The target is eukaryotic translation initiation factor 5A from flowering plants (Mesangiospermae).

Target sequence: MSDEEHQFESKADAGASKTFPQQAGTIRKNGYIVIKGRACKVVEVSTSKTGKHGHAKCHFVAIDIFNGKKLEDIVPSSHNCDVPHVNRTDYQLIDISEDGFVSLLTDSGSTKDDLKLPTDDALLTQIKDGFAEGKDLVVSVMSAMGEEQICALKDIGPK

Starting minibinder sequence: NPEIEAVEARMAALEVEIAELEYLLNEQARKLRYAKENGGPGLTEQKVITLQVVIALEDAKDRYEEAANEREELQEEARQ

A model of the two together, with the target as the first chain:
């Protein structure tokens, strides 16, 4: 294979694009934070000044955006946290294969077919039932830190 | 507080934009259903157009949520 494939696998691409630094004191509810190597959405932030004279600490309660598990971290307010680049992309669902892969239509008219149905039972059932009923469905795909997953569904039929 | 008032004005404008996009989405969804029932060329194009409206609507809702978070921060700062 060509040198391009070897260079494409370099760590430089992964290191340059996965996260960015942000001071803990500026991270807010509904923002994102990396905890224990996981991309998480912040659901609560509390700050205390229980450290030595003016040294505030932030307590983050967050939910892993892919597996839904709660994670917590306590970080001095002046320290940088890693914040993941989180992307959400919407696609129209056009097919579900027997092996559980989906075919998705992009907003440019191309097809994406490398994702499986989600593992969350409720979402999985909603997608399968809606598709079988012939509904027009949009799925949302979250991507962060090298992971990608269908995370939401919308019926876009007329009202 | 003028900062809070500015954010609230932006939120009100976004509410109007969201309502307009919701109306447009319903229009595009009807066109999509018609195209599916009648077949022929243009179905994929109508799917793409409808998806683009969904994306615009979600972007407007995201911008509204961001403004709501900003308002909450400004309200917290005003309380000190």
């Amino acid at each position: 294979m060509s040198d391009e494939e070897h260079q494409f696998e370099s760590k430089a691409d992964a290191g340059a694009s996965k996260t960015f630094p942000q001071q803990a004191g500026t991270i807010r509810k509904n923002g994102y934070i990396v905890i224990k190597g996981r991309a998480c959405k912040v659901v609560e932030v509390s700050t205390s000044k229980t450290g030595k004279h003016g040294h505030a600490k932030c307590h983050f309660v967050a939910i892993d955006i892919f597996n839904g598990k709660k994670l917590e971290d306590i970080v001095p307010s002046s320290h940088n946290c890693d914040v993941p680049h989180v992307n959400r992309t919407d696609y129209q669902l056009i097919d579900i294969s027997e092996d559980g892969f989906v075919s998705l239509l992009t907003d440019s008219g191309s097809t994406k077919d490398d994702l499986k149905l989600p593992t969350d039972d409720a979402l999985l059932t909603q997608i399968k039932d809606g598709f079988a009923e012939g509904k027009d469905l949009v799925v949302s795909v979250m991507s962060a830190m090298g992971e990608e997953q269908i995370c939401a569904l919308k019926d876009i039929g007329p009202k | 507080n003028p900062e809070i008032e500015a954010v609230e004005a932006r939120m009100a404008a976004l509410e109007v934009e969201i309502a307009e996009l919701e109306y447009l989405l319903n229009e595009q969804a009807r066109k999509l259903r018609y195209a599916k029932e009648n077949g022929g060329p243009g179905l994929t194009e109508q799917k793409v157009i409808t998806l683009q409206v969904v994306i615009a609507l979600e972007d407007a809702k995201d911008r509204y949520e961001e403004a709501a978070n900003e308002r909450e921060e400004l309200q917290e700062e005003a309380r000190q």

Every structure and binding outcome described here is computed, and none has been measured.

## Step 1: Glu58Leu

Glu58, on the binder's second helix, forms a salt bridge with target Lys154. Replacing it with leucine is predicted to be beneficial, and the variant becomes the best design so far.

Leu58 only grazes target Arg88, Asp90, Ser140 and Lys154, while binder Leu51 loses contact with Asp90. These contacts do not explain the gain, though an uncharged side chain may sit more easily among the mixed charges of these strands.

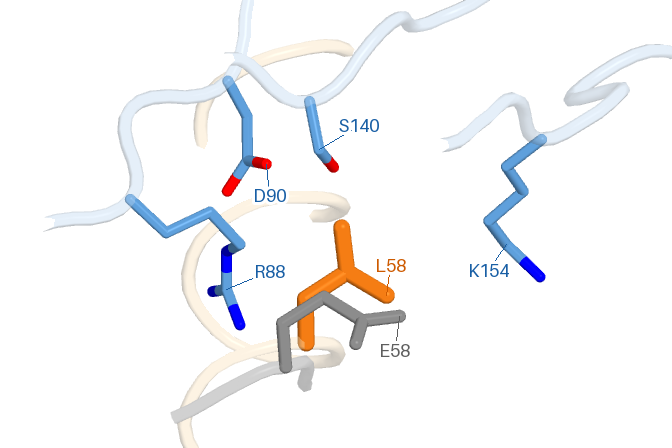
Glu58Leu beside target Arg88, Asp90, Ser140 and Lys154, with the old side chain in gray, the new one in orange and target residues in blue. Each close-up shows one of several predicted models, with close polar atoms joined by dashes; the discussion ignores those that don't recur across predictions.

## Step 2: Asp62Glu

One helical turn along, binder Asp62 pairs with target Arg88. Lengthening it to glutamate is expected to hurt badly, so aspartate stays.

Glu62 finds no stable partner here. On the first helix, Ala29 loses target Gly157 and Lys36 gains a backbone hydrogen bond to target Gly134. The charge is the same, so the shorter side chain probably positions it better.

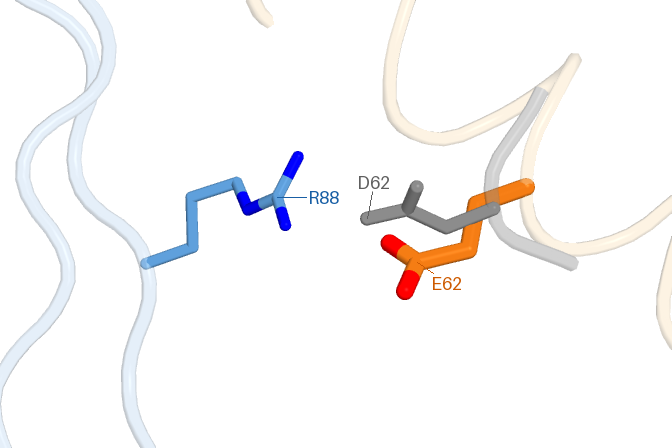
Asp62Glu with target Arg88.

## Step 3: Leu25Met, Asn26Gln, Leu58Phe and Asn69Met

On the first helix, Leu25 brushes target Lys154 and Ile156, and Asn26 hydrogen-bonds to the backbone of target Lys159. On the second, Leu58 has its light contacts and Asn69 skims target Asn30. With all four replaced, predicted binding is greatly reduced.

Met25 packs against Ile156 and Phe58 against Lys154, but Gln26 and Met69 hold nothing steadily. Binder Ala29 and Lys36 also lose packing. A loosened first helix may outweigh the new contacts, though no single substitution can be blamed.

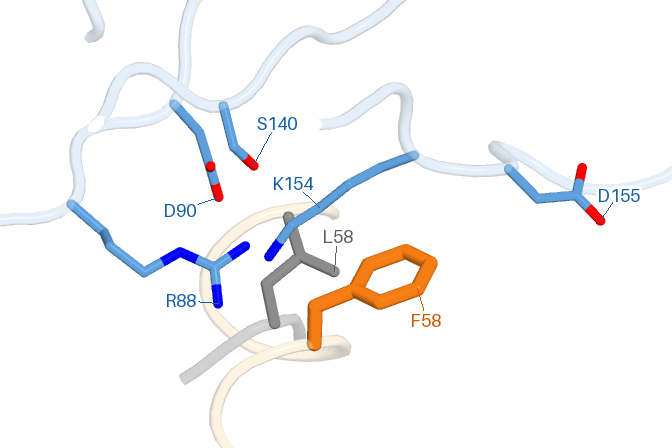
Leu58Phe among target Arg88, Asp90, Ser140, Lys154 and Asp155.

## Step 4: Arg30Glu, Leu32Met, Lys47Glu and Glu73Leu

Binder Arg30 rests on target Pro158, Leu32 on Asp136, and Lys47 on Gln92 and Leu105, while Glu73 lies at the edge of Arg28 and Lys29. Together, the four substitutions are predicted to be strongly deleterious.

The variant cannot be placed reliably on the target. Two positive side chains turn negative, which might be unfavorable near the target's aspartates, but the individual effects are unknown.

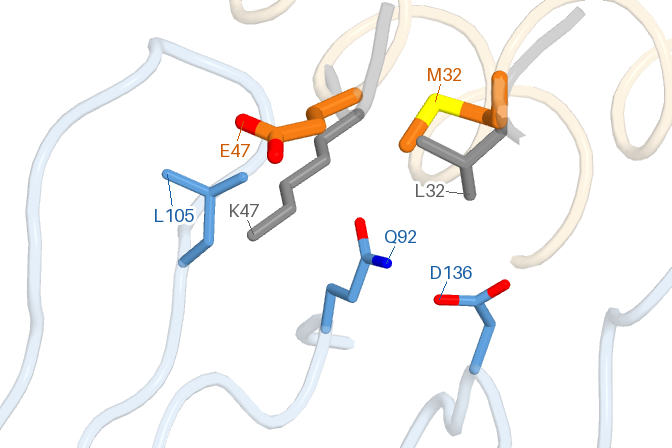
Lys47Glu and Leu32Met, overlaid on the earlier design's pose, with target Gln92, Leu105 and Asp136.

## Step 5: Ile55Leu

Ile55, midway along the binder's interface on the second helix, packs against target Asp90 and Asp107. Swapping it for leucine sharply reduces predicted binding.

No dependable pose emerges. The two residues are isomers, but isoleucine branches closer to the backbone, so this site probably depends on shape as well as hydrophobicity.

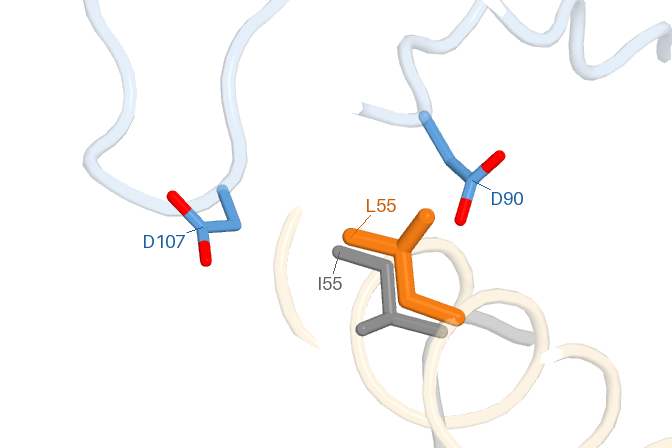
Ile55Leu, overlaid on the earlier design's pose, with target Asp90 and Asp107.

## Step 6: Asp62Trp

Binder Asp62, the partner of target Arg88, now becomes tryptophan. This is expected to hurt considerably.

An aromatic ring can stack against arginine, but Trp62 makes no lasting contact. The likely cost is a salt bridge given up with nothing in return.

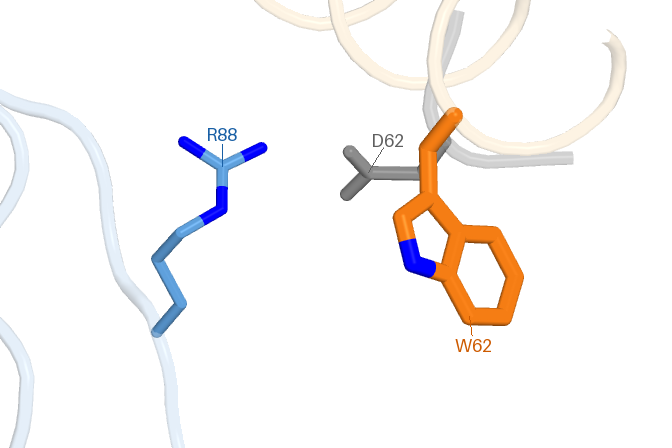
Asp62Trp with target Arg88.

## Step 7: Leu51Gly

Leu51, on the binder's second helix, nestles among target Tyr91, Thr106, Asp107 and Val138. Cutting it back to glycine is predicted to be highly deleterious.

The modelled complex has no trustworthy arrangement. Glycine probably leaves this pocket empty and may also weaken the helix.

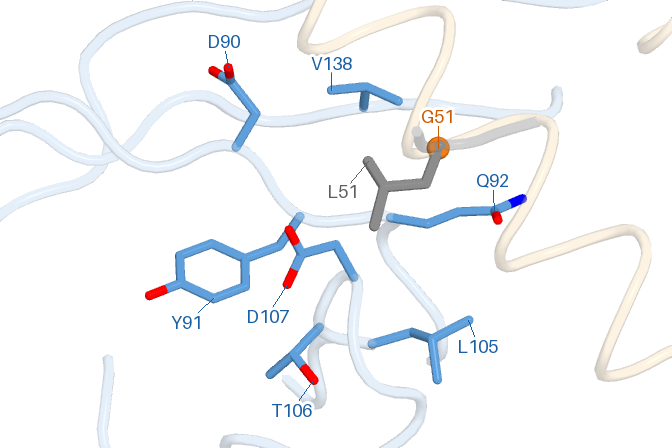
Leu51Gly, overlaid on the earlier design's pose, with target Tyr91, Thr106, Asp107, Val138 and their neighbors.

## Step 8: Asp59Tyr

Binder Asp59 forms another salt bridge with target Arg88, though it also lies near the like-charged target Asp90. With tyrosine here, predicted binding is much reduced.

Tyr59 has no steady hold on the target. Attraction to Arg88 apparently matters more than relief from the nearby repulsion.

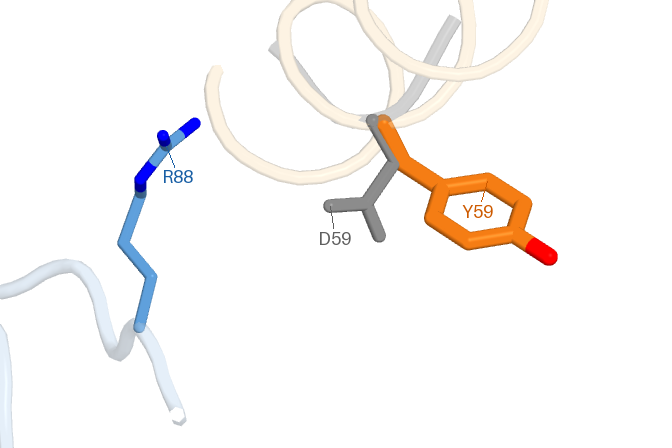
Asp59Tyr with target Arg88.

## Step 9: Ala29Gly

Ala29, on the binder's first helix, fits against Gly157 and Pro158 in the target's tail. Removing its methyl group is expected to hurt severely.

Gly29 keeps only a faint contact with Pro158. Even a small side chain can supply close packing, and alanine also favors a helix more than glycine does; both may matter here.

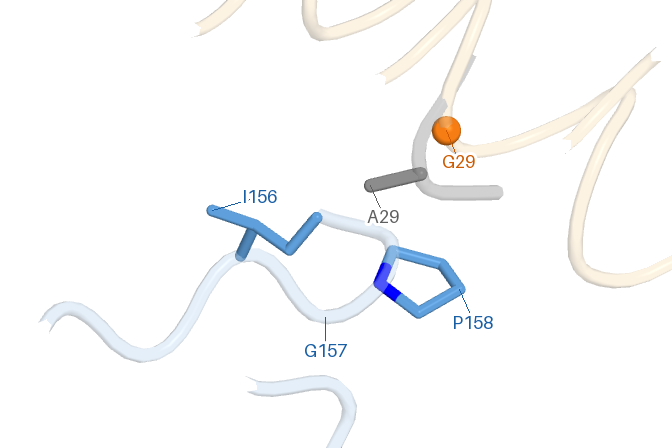
Ala29Gly beside target Ile156, Gly157 and Pro158.

## Step 10: Arg30Tyr

The next binder residue, Arg30, also leans on target Pro158. Tyrosine in its place improves predicted binding, giving a new best design so far.

Tyr30 keeps that packing and adds a hydrogen bond to the backbone of target Lys159. Elsewhere, binder Arg33 gains a salt bridge with Asp136 and Glu73 one with Arg28, while Lys36 loses its packing on Asp136. Aromatic rings sit well against proline, and combining this with a hydrogen bond plausibly secures the tail.

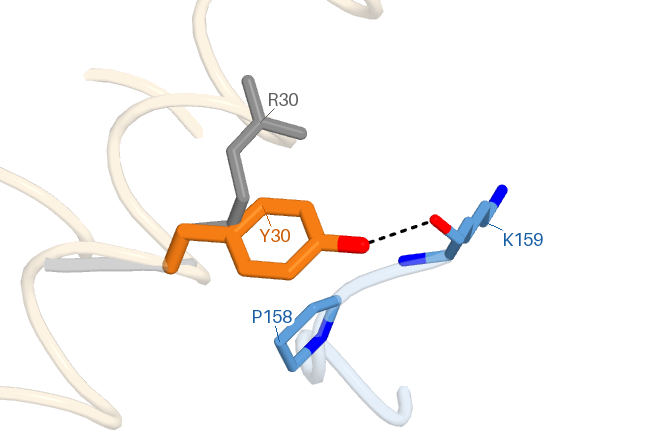
Arg30Tyr with target Pro158 and Lys159.

## Step 11: Ala29Ser, Leu32Glu, Lys47Asp and Leu51Tyr

All four binder residues pack against the target: Ala29 at Gly157 and Pro158, Leu32 at Asp136, Lys47 at Gln92 and Leu105, and Leu51 in the pocket by Tyr91 and Val138. The combination is predicted to be strongly deleterious.

Its position on the target is left uncertain. Glu32 could repel Asp136 and Tyr51 could overfill the pocket, but neither idea is tested separately.

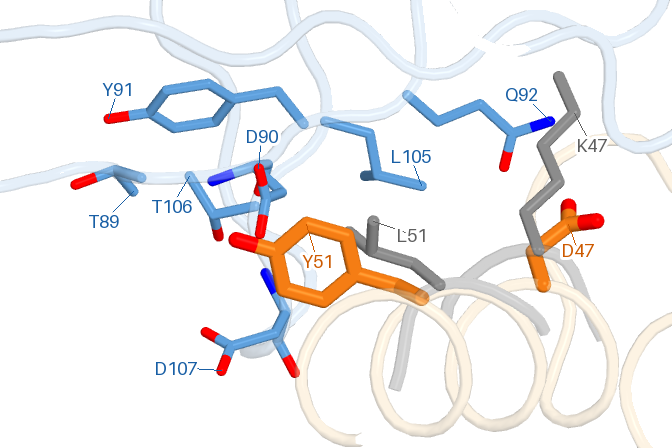
Leu51Tyr and Lys47Asp, overlaid on the earlier design's pose, with target Asp90, Tyr91, Gln92, Leu105 and their neighbors.

## Step 12: Asn38Gln, Lys61Glu, Asn69Phe and Glu73Tyr

Binder Asn38 has no regular target contact, and Lys61 sits near the like-charged target Lys154. Farther along the second helix, Asn69 packs and hydrogen-bonds with target Asn30, and Glu73 packs and pairs with target Arg28. This set is predicted to be beneficial, and all four substitutions join the best design so far.

Phe69 lies against target Lys29 and Asn30, and Tyr73 against Arg28, while Gln38 and Glu61 have no steady partners. Binder Glu72 gains a salt bridge with Lys29, Leu58 packs on Asp90, and Lys36 regains its packing on Asp136, although Arg33 loses its bridge there. Less repulsion and more packing could both contribute, but the credit cannot be divided.

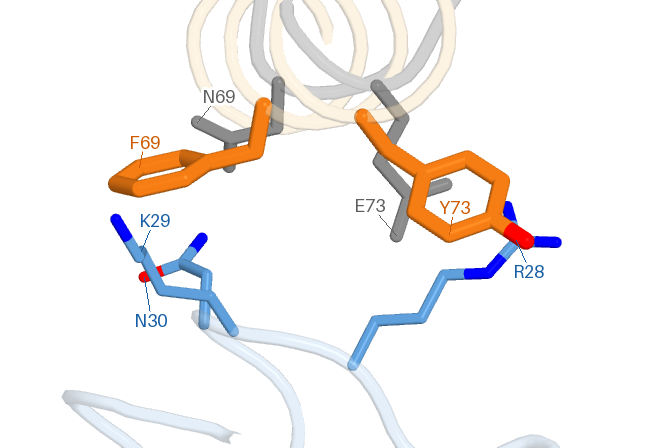
Asn69Phe and Glu73Tyr with target Arg28, Lys29 and Asn30.

## Step 13: Leu51Met

Binder Leu51, touching target Asp90, Tyr91, Thr106, Asp107 and Val138, becomes methionine. Predicted binding is reduced, and leucine is kept.

Met51 reaches Gln92 but lets go of Thr106 and Asp107. Binder Leu25 and Lys47 gain contacts, while Lys36 and Val48 lose some. The unbranched chain seems to fit the pocket differently and shift the interface around it.

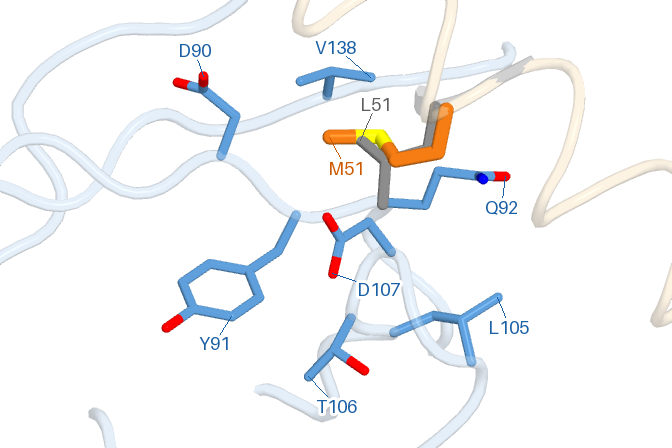
Leu51Met among target Asp90, Tyr91, Gln92, Thr106, Asp107 and Val138.

## Step 14: Tyr73Asp

Binder Tyr73 rests against target Arg28. Aspartate here is predicted to be neutral, so the design keeps tyrosine.

Asp73 still packs against Arg28 and adds a salt bridge. The arginine seems to accept either a ring or an acid, which suggests that the tyrosine ring is not essential to the gain in step 12.

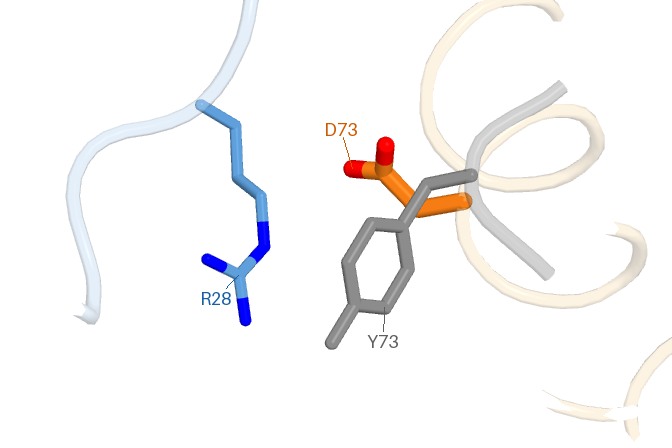
Tyr73Asp with target Arg28.

## Step 15: Lys36Ala

Lys36, on the binder's first helix, hydrogen-bonds to the backbone of target Gly134 and both packs and forms a salt bridge with Asp136. Shortening it to alanine is expected to hurt greatly.

The variant settles into no convincing pose. Alanine lacks both the reach and the charge, so an anchor on this target loop is probably lost.

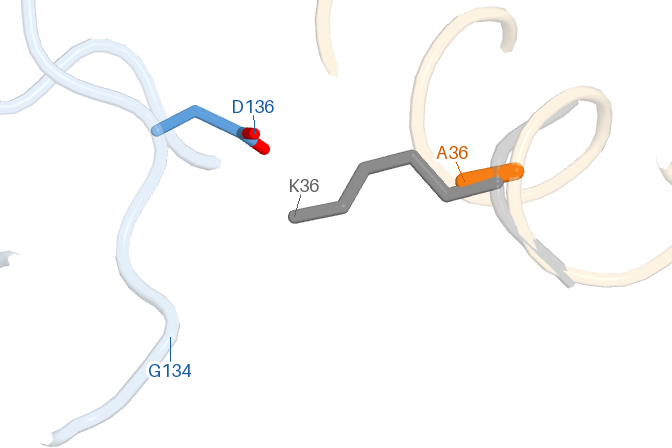
Lys36Ala, overlaid on the earlier design's pose, with target Gly134 and Asp136.

## Step 16: Tyr30Gln, Leu58Glu, Asp62Glu and Arg79Gln

Binder Tyr30 holds target Pro158 and Lys159, Leu58 packs against Asp90, Asp62 pairs with Arg88, and Arg79 has no steady contact. Changing all four is predicted to be deleterious.

Gln30 keeps the proline contact but lacks the hydrogen bond. Glu58 and Glu62 both pair with Arg88, so glutamate at 62 can reach it in this setting. Glu58 also sits near the negative Asp90, while binder Asp59 no longer does. The result fits the earlier preferences at 30, 58 and 62 without isolating any of them.

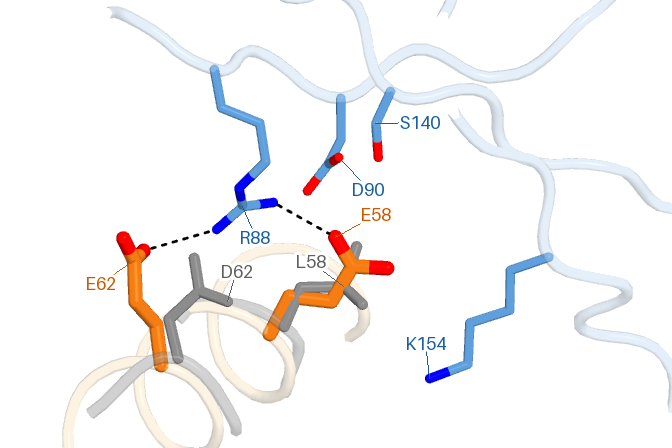
Leu58Glu and Asp62Glu with target Arg88, Asp90, Ser140 and Lys154.

## Step 17: Gln52Asn

Gln52, on the binder's second helix, hydrogen-bonds to the backbone of target Asp107. With the shorter asparagine, predicted binding is essentially unchanged, and glutamine stays.

Asn52 makes the same bond, although binder Val48 loses contact with Asp107. Either amide appears able to do the job.

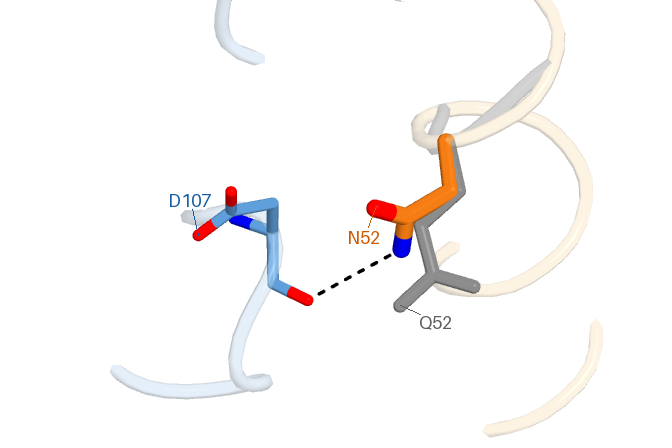
Gln52Asn with target Asp107.

## What the predictions favor

The best design overall comes from step 12 and carries Arg30Tyr, Asn38Gln, Glu58Leu, Lys61Glu, Asn69Phe and Glu73Tyr. Its modelled interface is confident, and its predicted binding is greatly improved over the start.

Final sequence: NPEIEAVEARMAALEVEIAELEYLLNEQAYKLRYAKEQGGPGLTEQKVITLQVVIALLDAEDRYEEAAFEREYLQEEARQ

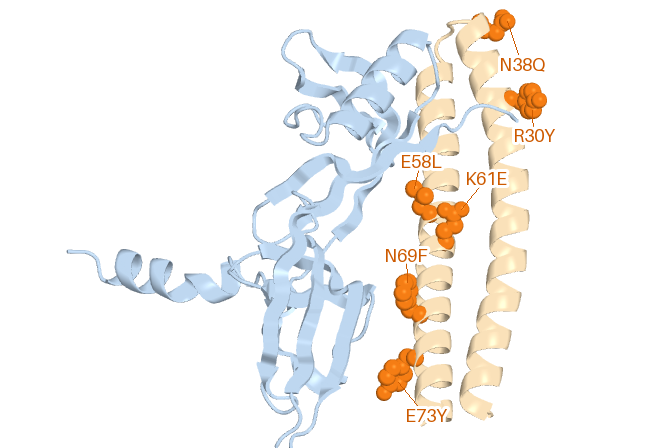
The whole final complex, with the target in pale blue, the binder in pale orange and side chains that differ from the start as orange spheres.

On the binder's first helix, the predictions favor alanine at 29 and tyrosine at 30 against the target's tail, with lysine at 36 reaching target Gly134 and Asp136. On the second, they favor closely fitted hydrophobic side chains: leucine at 51 by target Tyr91 and Val138, and isoleucine at 55 and leucine at 58 by target Asp90. Aspartates at 59 and 62 suit target Arg88.

There is more freedom at 52, where either amide serves, and at 73, where a ring or an acid suits target Arg28. Glutamate at 61 and phenylalanine at 69 are supported only as part of a group.

The changes to avoid are trimming side chains at 29, 36 or 51, putting bulky aromatics in place of the two aspartates, and assuming that a similar residue will fit at 51, 55 or 62, where even conservative substitutions reduce predicted binding.